Student: The target is a toxin from Flavobacteriaceae, possibly one domain of it: MGNYKLSSRATVDISDIYMYGINKFGVKLSKSYVLELHQNLNLLIKHKELWRPAFYIKNGLFKYSYKSHIIFFVEDEHFVFISRILHKTMDFRSHL

The starting nanobody, numbered sequentially along its chain, is: QVQLQESGGGLVAAGGSLRLSCAASGNVDFILSTGWYRQAPGKERELVASIGMFGQAGYADSVKGRFTISRDNAKNTVYLAMASLKPEDTAVYYCAANRLFGPNSLEDFKRASHYWGQGTQVTVSS

A model of the two together, with the target as the first chain:
């Protein structure tokens, strides 16, 4: 399937990224960043060559870096399931 | 500080159509998702449709194929087009908005804290 699905936590992650961006950089740049994240999520579906293993965190987990954030995801039968979108400075194991 | 104002309710014959509007004002940049709830007398409030920042829409089974949610970002307004209306659709319809990015399901939308409109009555006569 050529679609992705966000976990409930990943939905909150993107919301927090947007809110942080408004406060730090303003509405225009924050909307642009979230739009770019959305576009990159769609890109990941089409291009498995971009996937990087993150099995040192959890079996079957993949990652993809976009600017200041890392997208963590797993492949399901019918879609790519986005587990979290975390800032690159975070301790990923405590959040996954 | 977000205010939501619903409009477009009224009386309509079964089989008819209505379009509800939810105009948002105030700090609208903090709204990422908007949805429509309805509550009939003596019943629990039901989420019937939601739409995310980039147009991702979800529908309850009871309205799927008959209701369409859409948004006009320039006007900060979300619409609920209701077609093939049935007496069972009679309810007060409430607009709700929150800061969740594109929820995957209506259940995800429900978990957010909402800003609420005042409601608009839709009455579908037999």
């Amino acid at each position: 399937m050529g679609n992705y699905k966000l976990s409930s936590r990943a939905t909150v992650d993107i919301s927090d990224i947007y809110m942080y961006g408004i406060n730090k950089f303003g509405v225009k740049l924050s909307k642009s960043y979230v739009l770019e994240l959305h576009q990159n999520l769609n890109l990941l579906i089409k291009h498995k060559e971009l996937w990087r293993p993150a099995f040192y965190i959890k079996n079957g987990l993949f990652k993809y870096s976009y600017k200041s954030h890392i997208i963590f995801f797993v492949e399901d039968e019918h879609f790519v399931f986005i587990s979290r979108i975390l800032h690159k400075t975070m301790d990923f194991r405590s959040h996954l | 500080q977000v205010q939501l104002q619903e409009s477009g309710g009224g009386l309509v014959a079964a089989g008819g159509s209505l379009r509800l509007s939810c105009a948002a004002s105030g700090n609208v940049d903090f709204i990422l998702s908007t949805g429509w709830y309805r509550q009939a007398p003596g019943k629990e409030r039901e989420l019937v449709a939601s739409i995310g920042m980039f147009g991702q829409a979800g529908y309850a089974d009871s309205v799927k194929g008959r209701f369409t949610i859409s948004r006009d970002n320039a006007k900060n307004t979300v619409y609920l087009a209701m077609a093939s209306l049935k007496p069972e659709d009679t309810a007060v319809y409430y607009c709700a908005a929150n800061r969740l990015f594109g929820p995957n399901s209506l259940e995800d939308f429900k978990r957010a804290s909402h800003y609420w409109g005042q409601g608009t009555q839709v009455t579908v006569s037999s």

Tutor: All structures and effects on binding here are computed predictions, with no experimental test behind them.

Student: The first trial is D29E/L32F/F54I. Binder D29 has a salt bridge to target K31, a backbone hydrogen bond to Y18 and contact with V27. L32 rests on target S15 and Y18, and F54 on target V34, L35 and H38. What happens?

Tutor: It ranks far worse than the start. The binder cannot be placed reliably, so contacts cannot explain why.

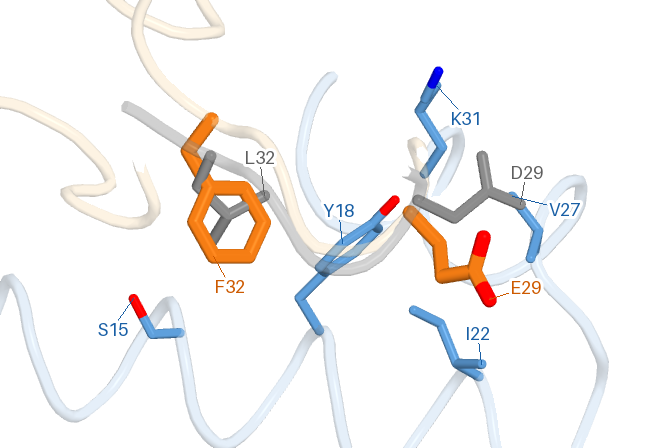
D29E/L32F near target Y18 and K31, with old side chains gray, new ones orange and target residues blue. Each close-up shows one of several predicted models, with close polar atoms joined by dashes; the text counts only contacts that most of the models share.

Student: What about D29N/F101R/D108L? In CDR3, F101 lies against target L6, I14 and V34, its backbone bonding to S15, while D108 hydrogen-bonds to target S8.

Tutor: This is a far poorer predicted binder, with no dependable pose. Charged arginine probably suits that hydrophobic patch badly, though the edit is not isolated.

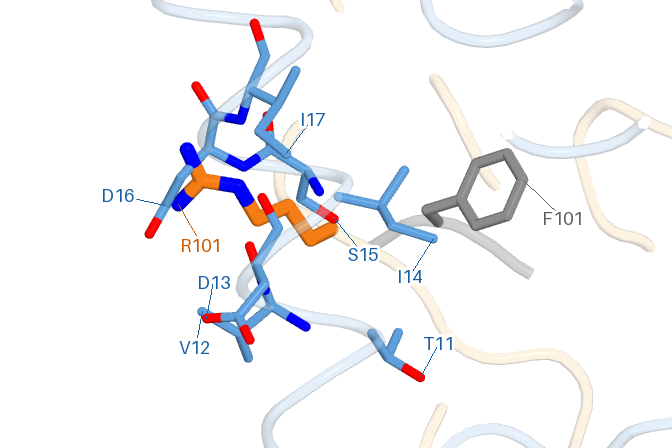
F101R overlaid on the earlier pose, near target I14 and S15.

Student: And F54I alone, replacing the CDR2 ring on target V34, L35 and H38?

Tutor: It ranks about the same and is not kept. Isoleucine reaches only target H38, and binder D29 loses its salt bridge. This tolerance suggests that the first trial's drop involved D29E or L32F.

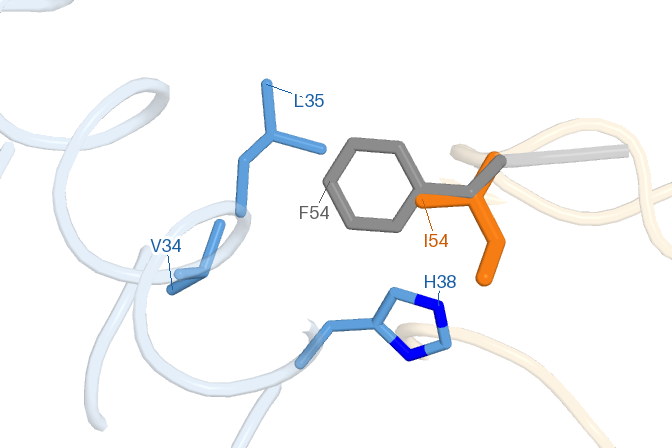
F54I beside target V34, L35 and H38.

Student: Next is F30I/L32R/F54I. F30, in CDR1, covers target M19 and I22.

Tutor: That ranks far worse, and its placement is uncertain. Since F54I alone is tolerated, suspicion falls on the CDR1 edits, which shrink one hydrophobic side chain and put a charge in place of another.

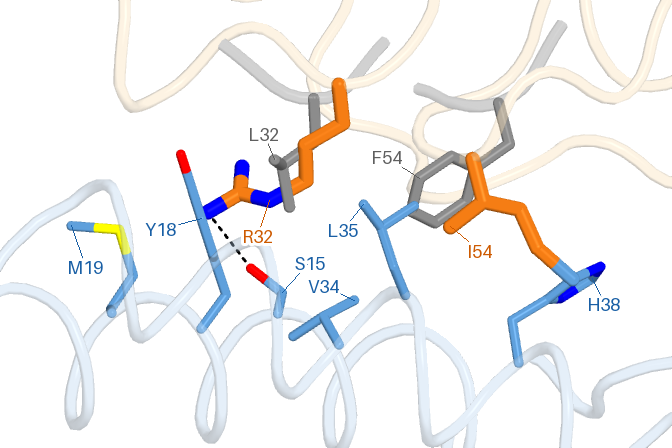
L32R/F54I with target S15, Y18, V34 and H38.

Student: How does L100Y fare? The leucine sits against target T11.

Tutor: It ranks worse. Tyrosine gives up that contact and only grazes target S15, so the larger, rigid ring seems to fit less well.

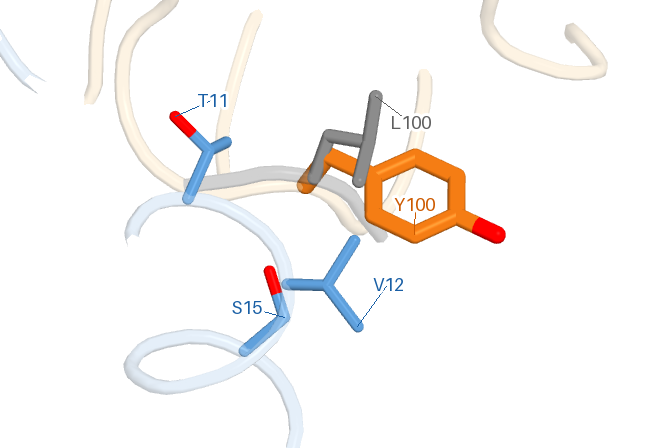
L100Y near target T11, V12 and S15.

Student: And D29S/L32P/N104H? Binder N104 touches target K5 and L6, and hydrogen-bonds to the L6 backbone.

Tutor: The result is a far poorer predicted binder, without a reliable pose. Proline may distort CDR1, but any of these edits could contribute.

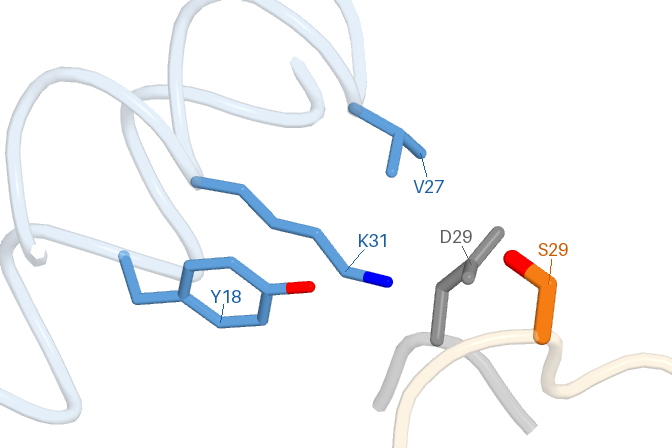
D29S overlaid on the earlier pose, near target Y18, V27 and K31.

Student: D29Y/M53W/L100S brings in binder M53, which leans on target Y18 and K31. What follows?

Tutor: It ranks far worse, with its contacts unresolved. Two bulky rings might crowd the same target residues, while serine offers target T11 less surface.

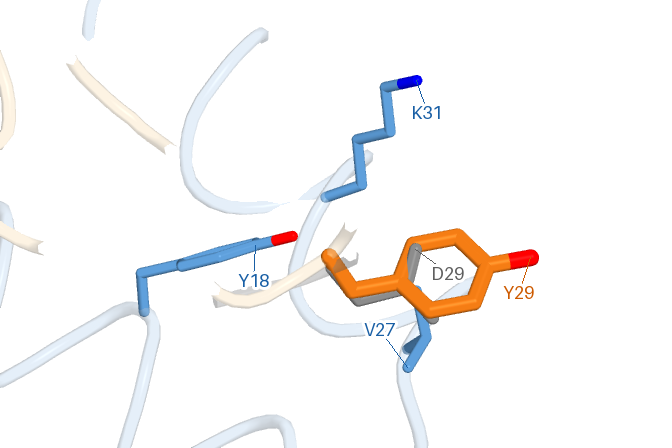
D29Y beside target Y18, V27 and K31.

Student: What of L32Y/F54E, at the positions facing target Y18 and V34, respectively?

Tutor: It too ranks far worse, and no clear pose emerges. Burying glutamate against hydrophobic residues is probably costly, and tyrosine may be too large at 32.

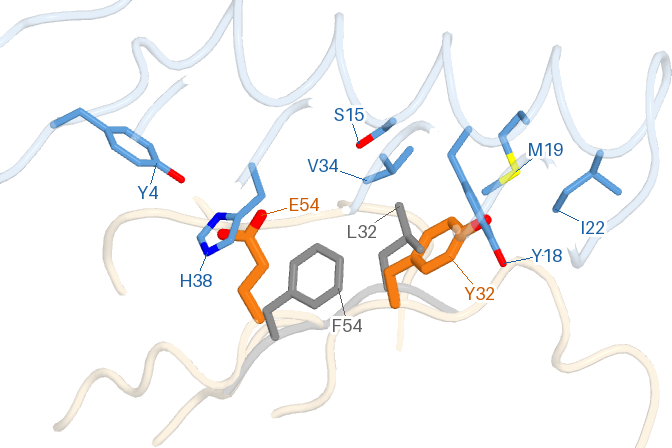
L32Y/F54E overlaid on the earlier pose, near target Y18, V34 and H38.

Student: Then D29I/F101T, replacing the salt-bridging aspartate and the ring on target L6, I14 and V34?

Tutor: This is a much poorer predicted binder. Its placement is unsure, but threonine is plausibly too short to fill the ring's space.

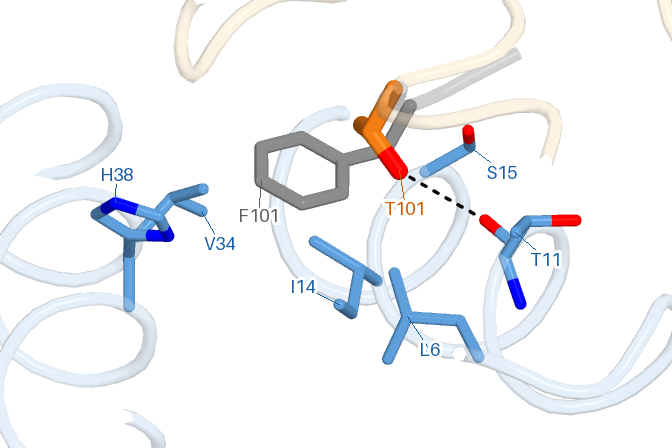
F101T among target L6, I14, V34 and H38.

Student: D29N/G102Y removes the charge facing target K31 and enlarges a glycine that just brushes target L6 and T11. Does it matter?

Tutor: The ranking hardly moves, so the start remains the best design so far. N29 keeps its contacts with target Y18 and V27 but lacks the salt bridge. Binder Y102 meets target T11 and binder P103 meets target L6, while binder N104 and D108 lose their hydrogen bonds. Gains and losses may cancel.

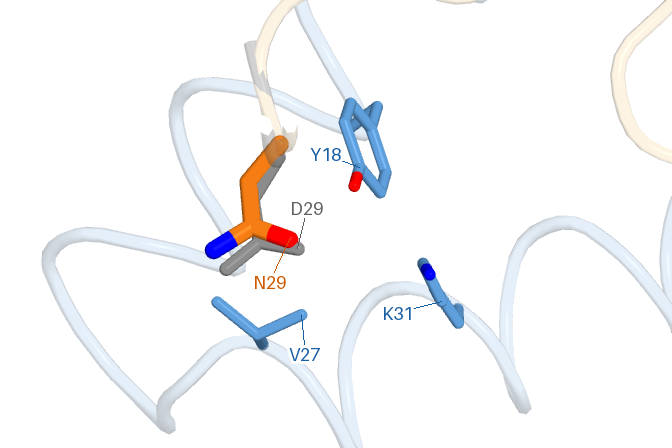
D29N beside target Y18, V27 and K31.

Student: How about F30L/G102W/R111Q? F30 covers target M19 and I22, whereas R111 scarcely reaches target S8.

Tutor: It ranks worse, with no trustworthy pose. Leucine may cover too little, or tryptophan may need too much room.

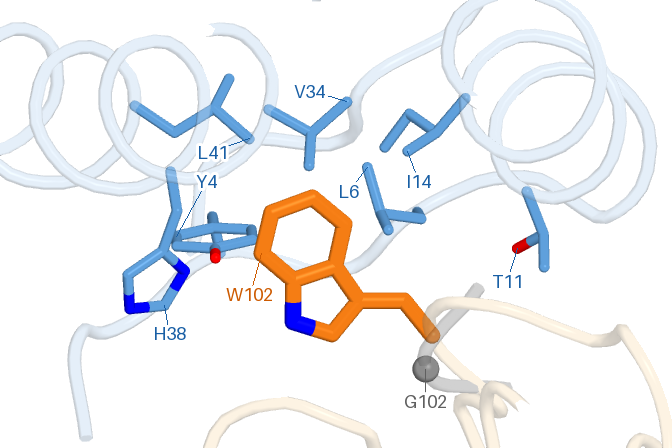
G102W near target L6, T11 and I14.

Student: And L32V/F54M, which stays hydrophobic opposite target Y18 and V34?

Tutor: It is a far poorer predicted binder, and its contacts are uncertain. Hydrophobic character alone is apparently not enough; shape and reach probably matter too.

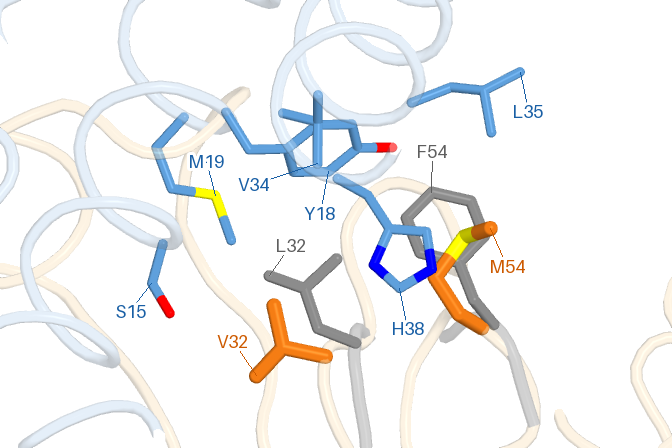
L32V/F54M overlaid on the earlier pose, near target Y18, V34 and L35.

Student: F101Y adds a hydroxyl to the ring on target L6, I14 and V34. What does that do?

Tutor: It ranks better and becomes the best design so far. Tyrosine preserves that packing and the backbone bond to target S15, and adds a hydrogen bond to target H38. The gain likely comes from finding a polar partner at the edge of the hydrophobic patch.

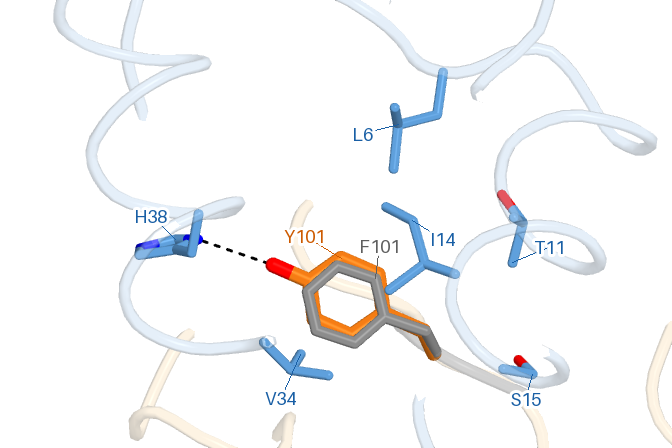
F101Y among target L6, I14, V34 and H38.

Student: On that design comes M53L/G102I/N104G. M53 touches target Y18 and K31, G102 now has no lasting contact, and N104 only skims target Y4 and K5.

Tutor: This is a better predicted binder, and all three edits carry forward. L53 keeps only target K31, which binder F54 now also touches. I102 grazes target T11, G104 has no stable partner, and binder R99 loses its backbone bond to target S15. These contacts do not readily explain the gain; moving the glycine might favor a different loop shape.

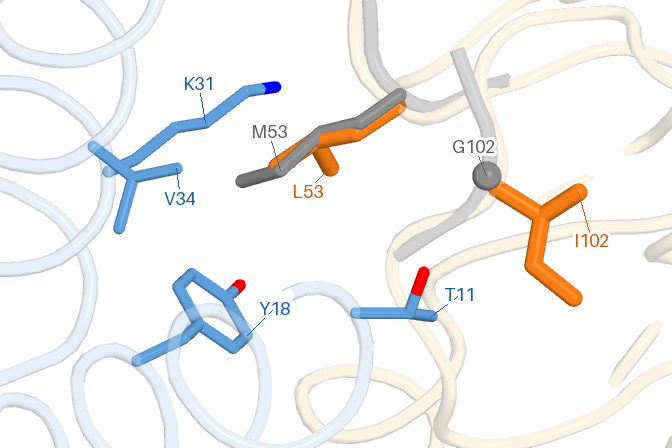
M53L/G102I with target T11, Y18, K31 and V34.

Student: What about D108L/K110A? D108 now just brushes target L6, and K110 makes no consistent contact.

Tutor: The pair ranks better, giving a new best design so far. L108 settles against target S8, A110 stays uninvolved, and binder Y101 loses its bond to target H38. Trading a little-used charge for packing may help, though neither edit is tried alone.

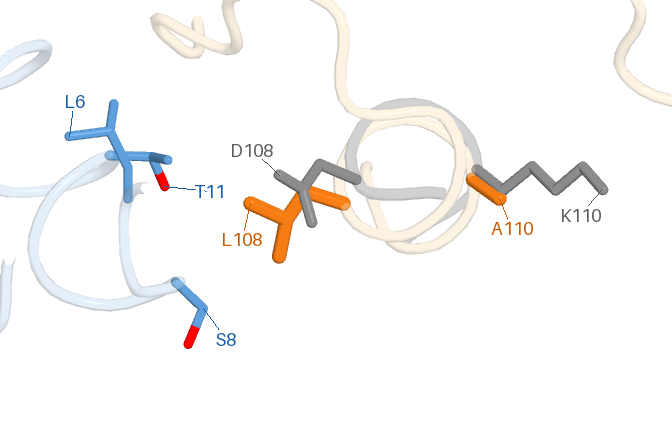
D108L/K110A with target L6, S8 and T11.

Student: Next is F30Y/L53V/F54L. These binder residues touch, in turn, target M19 and I22, target K31, and target V34, L35 and H38.

Tutor: It ranks far worse. Y30 keeps both partners, but V53 hardly reaches target K31 and L54 loses target V34. Shortening two neighboring CDR2 side chains may loosen their hold on that helix, and the added hydroxyl could also cost something.

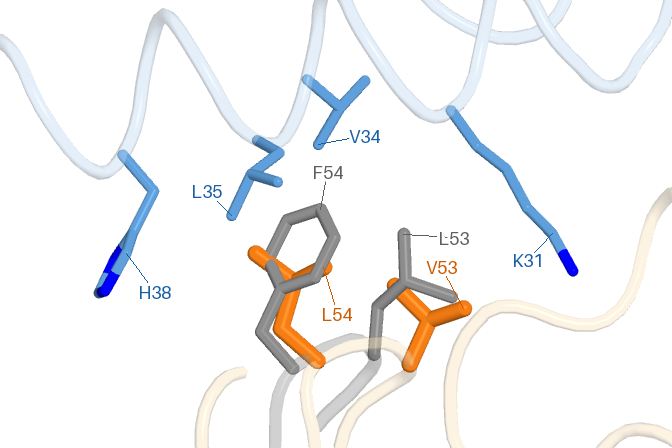
L53V/F54L beside target K31, V34, L35 and H38.

Student: And F30L/L32S/F54L, changing those same two rings and the leucine on target S15 and Y18?

Tutor: That is a far poorer predicted binder. L30 loses steady contact, L54 loses target V34, and binder D29 loses its backbone bond to target Y18. S32 touches and hydrogen-bonds to Y18, which apparently cannot make up for those losses.

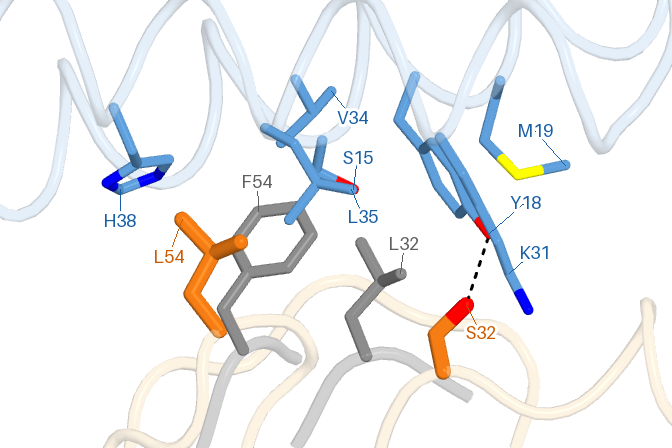
L32S/F54L with target S15, Y18, V34 and H38.

Student: How does Y101H/L108Y do? Y101 spans target L6, I14 and V34, and L108 rests on target S8.

Tutor: It ranks far worse. H101 retains target I14 and the backbone bond to S15 but loses L6 and V34, while Y108 touches target S7 and S8. The smaller, more polar ring at 101 is the likelier cause.

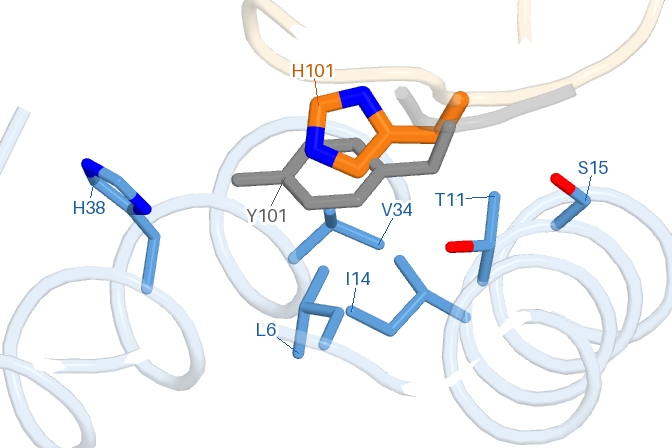
Y101H among target L6, I14, S15 and V34.

Student: And V28T/T34M, at two binder CDR1 positions without lasting target contact?

Tutor: It ranks about level and is not kept. Neither new residue engages the target, which probably explains why.

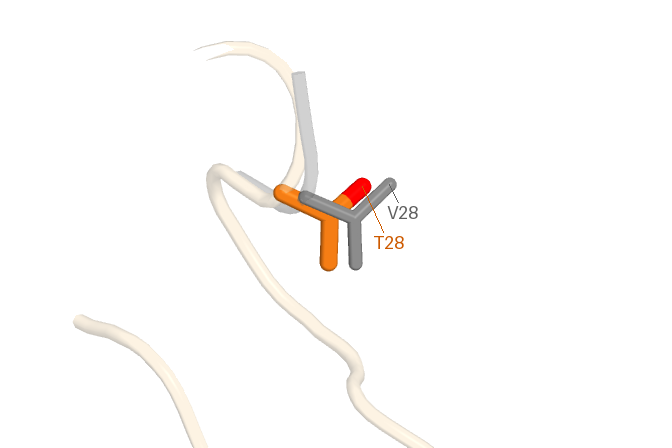
V28T, with no target residue close enough to draw.

Student: Which design is best overall?

Tutor: The one carrying M53L/F101Y/G102I/N104G/D108L/K110A ranks far better than the start and has a confidently predicted interface: QVQLQESGGGLVAAGGSLRLSCAASGNVDFILSTGWYRQAPGKERELVASIGLFGQAGYADSVKGRFTISRDNAKNTVYLAMASLKPEDTAVYYCAANRLYIPGSLELFARASHYWGQGTQVTVSS

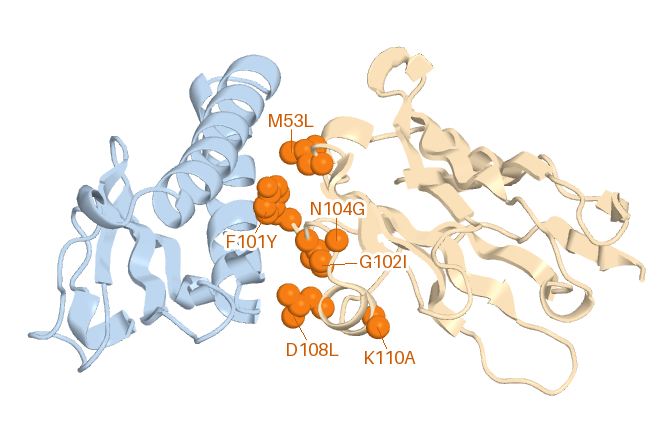
The final complex, with the target pale blue, the binder pale orange and changed side chains as orange spheres.

Student: So what does this target want from a binder?

Tutor: The predictions favor well-fitted hydrophobic side chains along its helices. Binder position 101 prefers a large ring across target L6, I14 and V34. Tyrosine there is the only improvement isolated, although its bond to target H38 does not persist.

In CDR1, they favor F30 on target M19 and I22, and L32 on target S15 and Y18. Every trial changing either ranks worse, always alongside other edits. Binder D29 keeps its backbone bond to target Y18, while its salt bridge looks dispensable.

In CDR2, they favor L53 on target K31 and F54 on target V34, L35 and H38, with isoleucine tolerated at 54 in the starting design. In the final CDR3, I102, P103 and L108 add nonpolar contact with target T11, L6 and S8, respectively.

The predictions argue against tyrosine at 100 and, less directly, against charges at 32, 54 or 101, small polar residues at 101, and shrinking several hydrophobic contacts at once.